# Side-chain replacements in a minibinder against succinyl-CoA--3-ketoacid-CoA transferase

Target sequence: MDVIVMGALQVNGRGDYAGWSNPARGLDLVGNIGGSMDLCAGAKKLFITMEHTTNDGQPKIVNELSYPATTKGKVNMIFTDLAVLEVTPQGLLLREVYPGLTPEDIQSVTEPKLIVSPDLTEIEL

Starting binder, 63 residues: MSRKERLEIIFRILLRAVERLARNGVRYIAFYFTEFDEDYDDDEIELINRFEQELERKFRKLA

The predicted pose of the binder on its target:
Amino acid sequence: MDVIVMGALQVNGRGDYAGWSNPARGLDLVGNIGGSMDLCAGAKKLFITMEHTTNDGQPKIVNELSYPATTKGKVNMIFTDLAVLEVTPQGLLLREVYPGLTPEDIQSVTEPKLIVSPDLTEIEL
Amino acid sequence: MSRKERLEIIFRILLRAVERLARNGVRYIAFYFTEFDEDYDDDEIELINRFEQELERKFRKLA
């Protein structure tokens, strides 16, 4: 498998992610998420997709996960409604932003410090 | 902006990413959009499931 694209509850700047920890939905599916952990370990690249913030506006790209990690250190790319980010050894590289937003706008809803790509572009909609 | 509009934006972004991956020689992609990572309603869950299926179909045609 070359690439796996998954949803997540949270991701941090080190490429750790948490999914499937929602208690309202997750108990019966936690047993199924074991397969997701095996797929993530076998994939060449792991991409995460999610809304940039929770419904009440809280960051989902966080300094420290508040749910158990599904995998650690495996996330390569993060795609949100506001931004495209790459996980690098130096940190989170901001590659694309929603049209009209600035890196400062993205940073204001992202906990880890962002590295702005010298090739920063706007997301094509 | 509604939640459905945000999901549609994510879908467009992923579609572009899938097109780039196919062009760059990626042959195998799996999508596991878990409806369970957010507190989505039934309509939003249906939309997410449709996006997953459509992205998978479009990648197969491009790769």

The binder's first helix lies across target F47, T49 and F79, with charged contacts to E51, E96 and E124. Its strand pairs with target V3 to G7, and the following loop runs near target W20.

All structures and outcomes here come from computational prediction, and none is a laboratory measurement. Replacements are always in the binder. Each mutant is built on and compared with the working design, meaning the best so far.

## R3K, I13S, R16A, E38L

Binder R3, R16 and E38 form salt bridges with target E51, E124 and K60 respectively, while I13 packs against target F79 and I123. The mutant ranks lower. All three bridges disappear and S13 hardly reaches the target, losses that L38's new contact with target W20 apparently cannot offset.

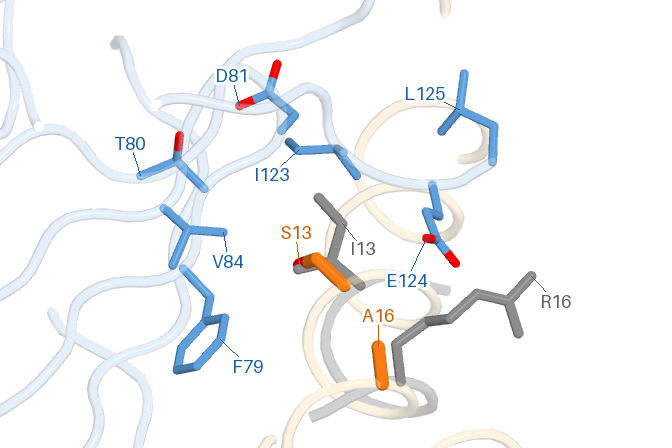
I13S and R16A near target F79, I123 and E124, with old side chains gray, new ones orange and target residues blue. The close-ups each come from a single predicted structure, whose polar contacts are dashed; the text follows the consensus of the predictions, so the two can differ.

## A17L, E38D, I45K

Binder A17 touches target F79, E38 pairs with target K60, and I45 has no stable contact. This set is predicted to be helpful and becomes the working design. L17 reaches both target F47 and F79, while D38 and K45 contribute little directly. Better filling of that aromatic patch is the likely gain, though it is not isolated.

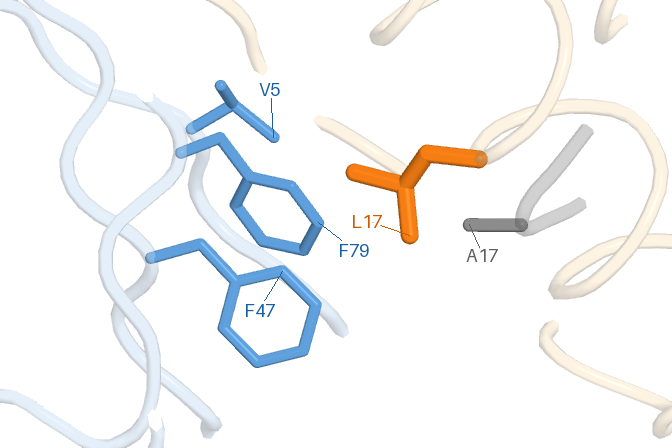
A17L with target V5, F47 and F79.

## I13T, E35A, D37F, D38M

Binder I13 sits against target F79 and I123, E35 against G7, G19 and the W20 backbone, D37 against W20, and D38 only grazes L9. The result is a poorer predicted binder. M38 finds target R25, but T13 keeps only F79, and A35 and F37 lose their old partners. Thinner packing in both helix and loop may be responsible.

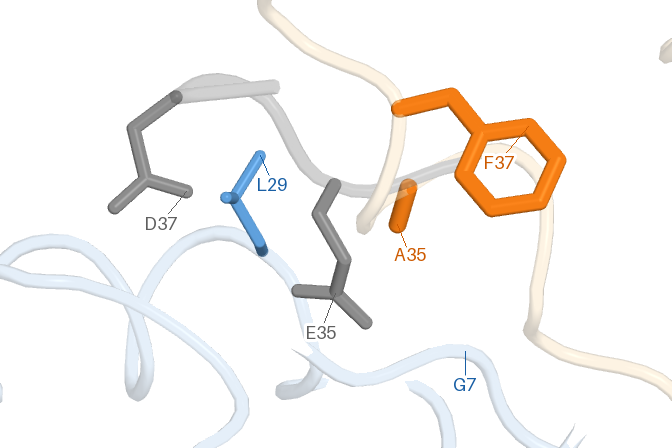
E35A and D37F near target G7 and L29, with the old binder overlaid on the new pose.

## F36M

Binder F36 just brushes target W20. The mutant is expected to be a stronger binder, so M36 is carried forward. Methionine packs against target G7 and M50, and binder E35 gains a backbone-to-backbone hydrogen bond with target W20. A flexible chain probably settles where the rigid ring cannot.

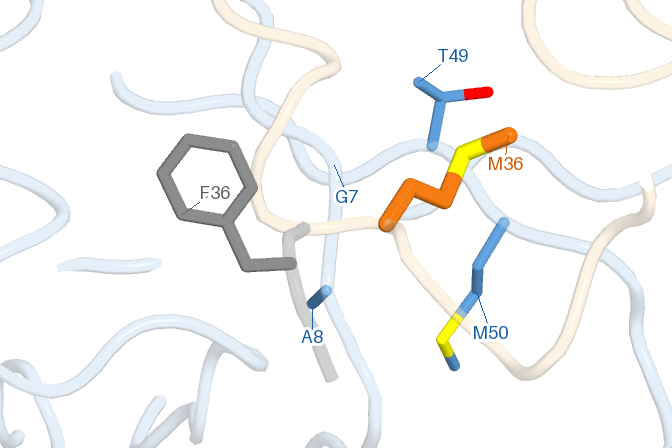
F36M with target G7, A8, T49 and M50.

## L7V, I9L, L14F, L21I

Binder L7 grazes target E51, I9 packs against D81 and Y98, L14 against T49 and F79, and L21 against V3 and F47. This mutant ranks far lower. L9 and F14 add contacts, but I21 pulls away and binder E35 loses part of its grip. The reshaped helix face may sit less well.

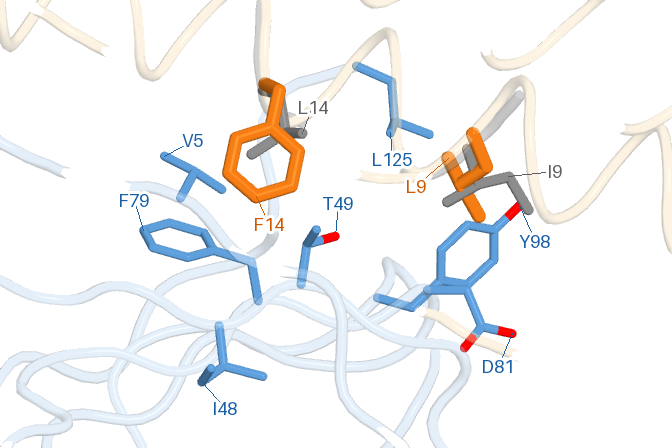
L14F and I9L with target V5, T49, F79, Y98 and L125.

## L7F

Binder L7 makes only marginal contact with target E51. The replacement is predicted to be harmful. F7 packs against E51, but binder Y40 loses its hydrogen bond to that residue and E35 loosens its hold on target G19 and W20. The ring may disturb the polar arrangement around E51.

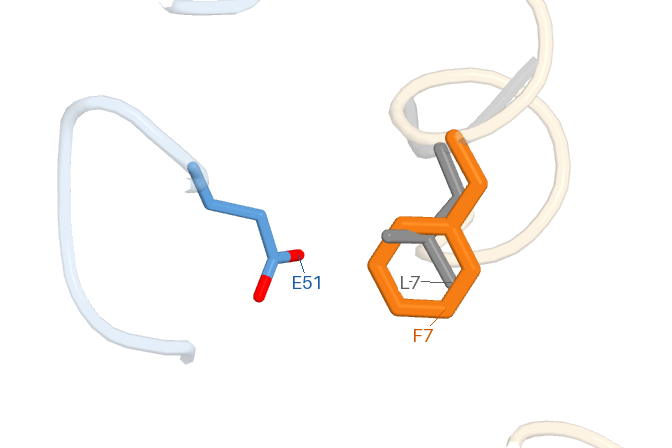
L7F beside target E51.

## Y28R

Binder Y28 packs against target D2 and pairs with the V3 backbone. The change is predicted to be harmless, and the working design stays as it is. R28 keeps both interactions, suggesting that the ring is dispensable here.

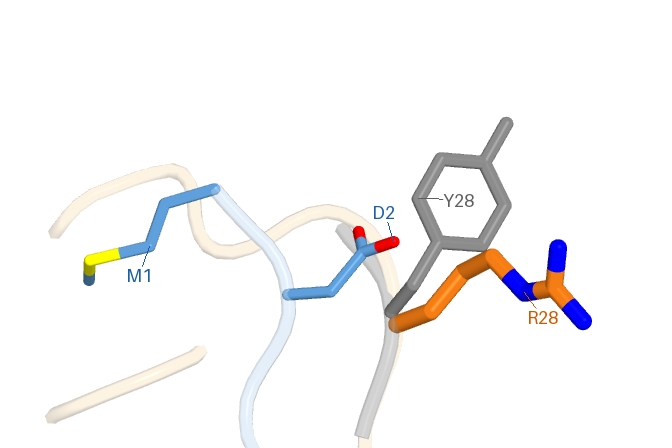
Y28R with target M1 and D2.

## R6L, F31P, E35Q

Binder R6 engages target E51, N55 and D81, F31 rests on V5, and E35 contacts M6, G7, G19 and W20. The mutant ranks much lower, and no reliable binding pose emerges. Proline lacks a backbone NH and could disrupt the strand, while L6 cannot form a salt bridge, but the effects cannot be separated.

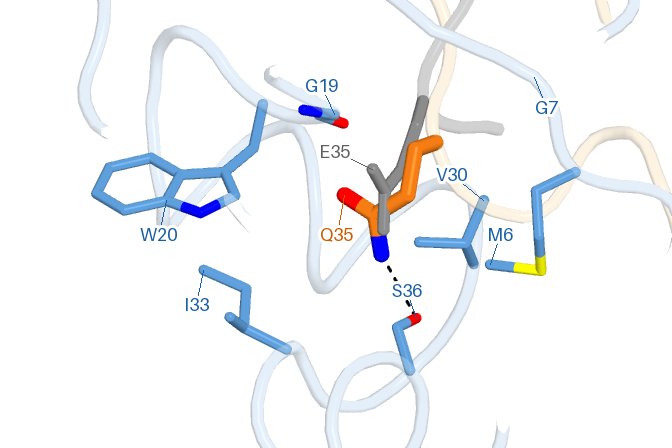
E35Q with target M6, G7, G19 and W20.

## M1Y, R12L, E35H, D37N

Binder M1, R12 and D37 touch the target only lightly, whereas E35 nestles against target M6, G7, G19 and W20. A much weaker binder is expected. Y1 gains a hydrogen bond to target Y98, but H35 merely grazes target R25. Vacating the E35 site is the likeliest cost.

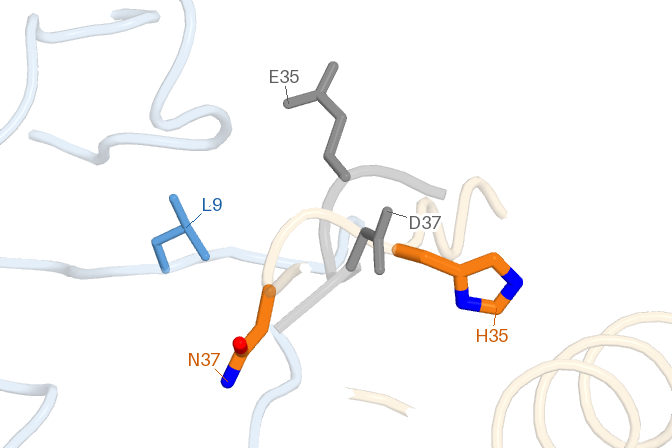
E35H and D37N near target L9, with the old binder overlaid on the new pose.

## I9L, E35I, D37T

Binder I9 lies against target D81 and Y98, E35 occupies its site by G7 and W20, and D37 skims L9 and W20. The combination is predicted to be very harmful. Binder L9 adds target L125, T37 disengages, and I35 retains only packing against W20. A branched, nonpolar side chain may fit poorly among these backbone groups.

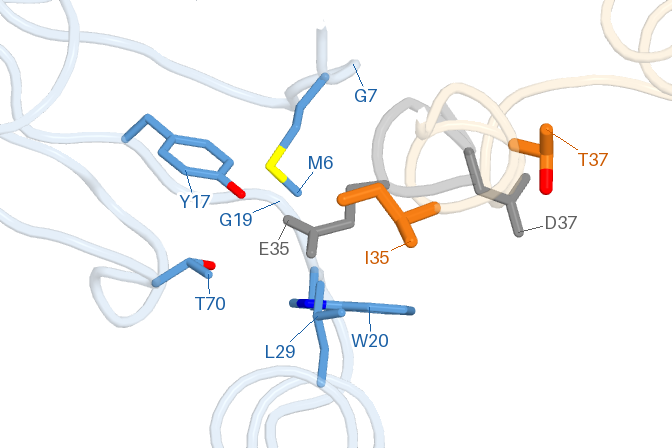
E35I and D37T near target M6, G7, G19 and W20.

## R3Q, Y28R, E35Q, D38E

Binder R3 forms a salt bridge with target E51, Y28 meets D2 and V3, E35 lies by G7 and W20, and D38 grazes L9. The mutant ranks lower. R28 and E38 gain salt bridges to target D2 and R25, but binder positions 3 and 6 both lose theirs to E51, and Q35 gives up target M6 and G19. Those losses seem to outweigh the gains.

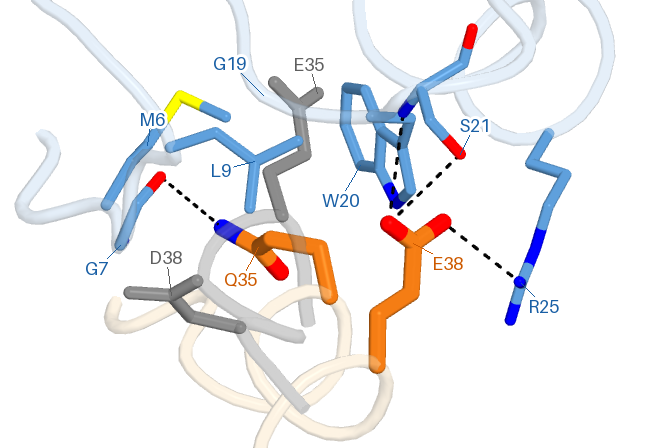
E35Q and D38E with target G7, W20, S21 and R25.

## R27K, A30G, D38A, R57E

Binder A30 pairs with the backbone of target V3 and V5, while R27, D38 and R57 make little or no contact. The ranking is essentially unchanged, and the working design is retained. G30 preserves the pairing, which needs no side chain. New contacts from K27 to target D2 and A38 to target W20 bring no evident net benefit.

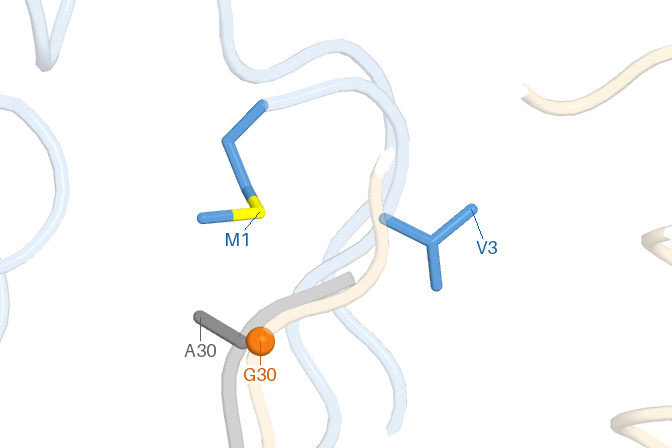
A30G with target M1 and V3.

## R12N, Y28L, E35R

Binder R12 brushes target L125, Y28 meets D2 and V3, and E35 sits by G7 and W20. This is a poorer predicted binder. N12 loses touch and L28 maintains strand pairing, while R35 swings away to target V30. Losing the E35 contacts is again a plausible cause.

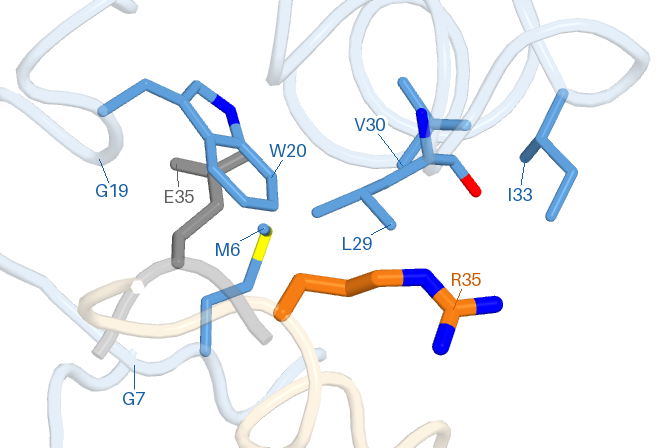
E35R with target G7, G19, W20 and V30.

## M1E, I29L, Y40W

Binder M1 grazes target Y98, I29 grazes V3 and V5, and Y40 hydrogen-bonds to E51. The mutant is expected to bind more weakly. L29 packs against target V3, but W40 loses the hydrogen bond and E1 puts negative charge near target D81. Either could hurt on this acidic patch.

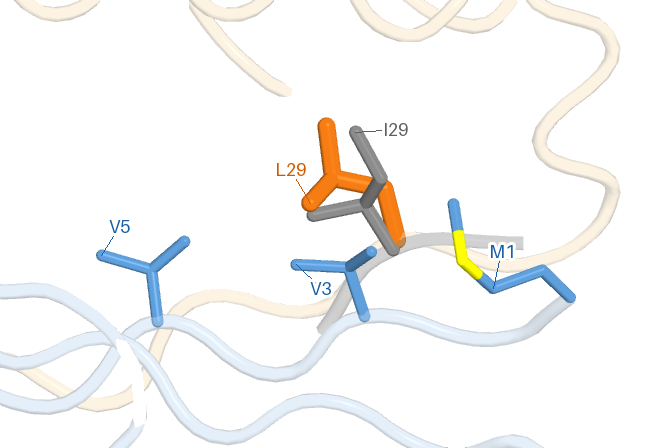
I29L with target M1, V3 and V5.

## M1N, I29M, F33S

Binder M1 and I29 contact the target weakly, and F33 packs against target V5 and T49. The ranking falls sharply. M29 reaches target V3, but S33 scarcely touches its surroundings and binder Y32 loses its backbone bond to target G7. A small polar residue probably leaves this spot underfilled.

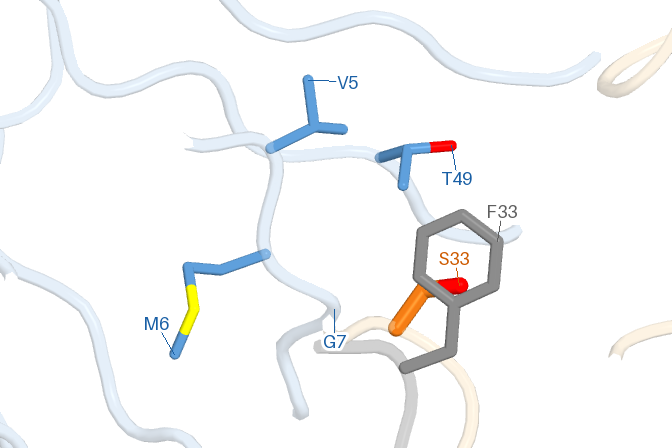
F33S with target V5, M6, G7 and T49.

## L17A, V26A, F33N

Binder L17 covers target F47 and F79, V26 touches V3, and F33 rests on V5 and T49. The result is a far poorer predicted binder. A17 loses F47, A26 loses V3, and N33 trades its packing for a hydrogen bond to T49. That bond likely cannot repay so much lost hydrophobic contact.

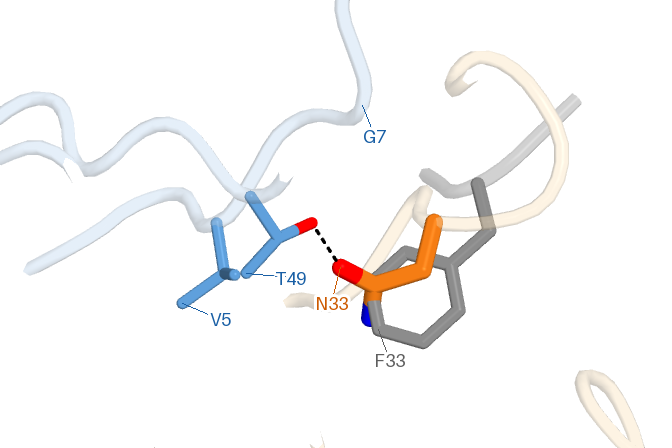
F33N with target V5, G7 and T49.

## I29A, Y32D, F33L, F51M

Binder I29 grazes target V3 and V5, Y32 packs against I4, M6 and L39 while pairing with V5 and G7, and F33 sits on V5 and T49. Binder F51 has no lasting target contact. The mutant ranks higher and becomes the working design. D32 keeps the backbone pairing and M6 contact, A29 and L33 touch only lightly, and M51 stays off the target. The contacts do not explain the gain, although leucine preserves the hydrophobic character that S33 and N33 lack.

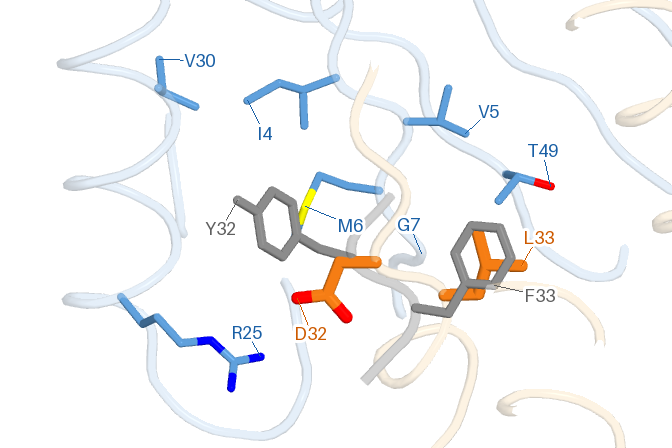
Y32D and F33L with target I4, V5, M6, G7 and T49.

## R3Y, V26I, A30K, F31R

Binder R3 engages target E51 and N55, V26 touches M1 and V3, A30 pairs with V3 and V5, and F31 packs against V5. The set is predicted to be strongly harmful, leaving no trustworthy pose. Long, charged residues may disrupt the strand interface, and Y3 cannot form a salt bridge, but no single cause is established.

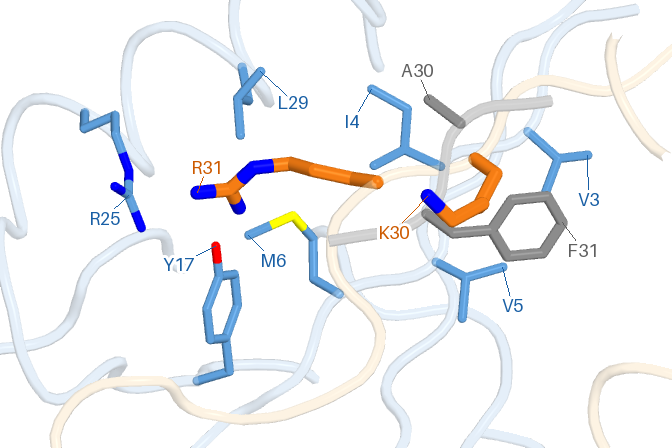
F31R and A30K near target V3, I4, V5 and M6, with the mutant overlaid on the earlier design's pose.

## The resulting design and what the target wants

The best design carries A17L, I29A, Y32D, F33L, F36M, E38D, I45K and F51M. It ranks far above the start, and its predicted interface is confident.

Its sequence: MSRKERLEIIFRILLRLVERLARNGVRYAAFDLTEMDDDYDDDEKELINRMEQELERKFRKLA

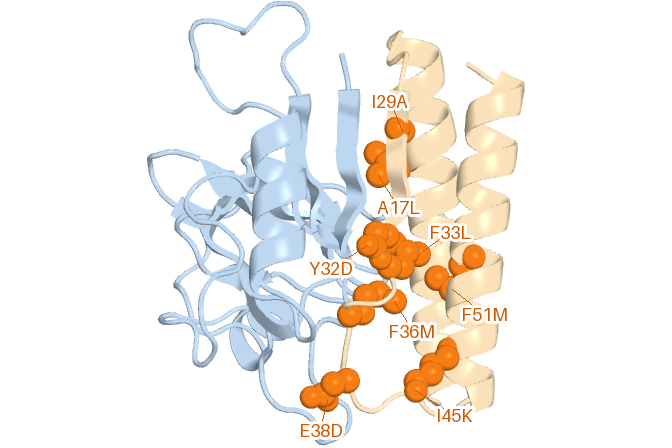
The whole complex, with the target pale blue, the binder pale orange and side chains that differ from the start as orange spheres.

The predictions favor a binder strand whose residues 28, 30 and 32 pair with the backbone of target V3, V5 and G7. Side chains have some freedom there, provided the pairing survives. Beside it, they favor F31 against target V5 and a hydrophobic residue at 33. On the helix, they favor aliphatic I13, L14, L17 and L21 over target F79, T49, F47 and V3, with R3 and R6, plus loop residue Y40, facing acidic target E51.

In the loop, flexible M36 against target G7 and M50 is the only gain shown by a lone replacement. Binder E35 also looks worth keeping: in the best design it bonds to target W20, S21 and R25, and every mutant replacing it ranks lower, though always alongside other changes.

The predictions argue against phenylalanine at binder position 7 and, less directly, against small polar residues at 13 or 33 and proline or arginine at 31. Extra contacts often fail to help when established ones are lost.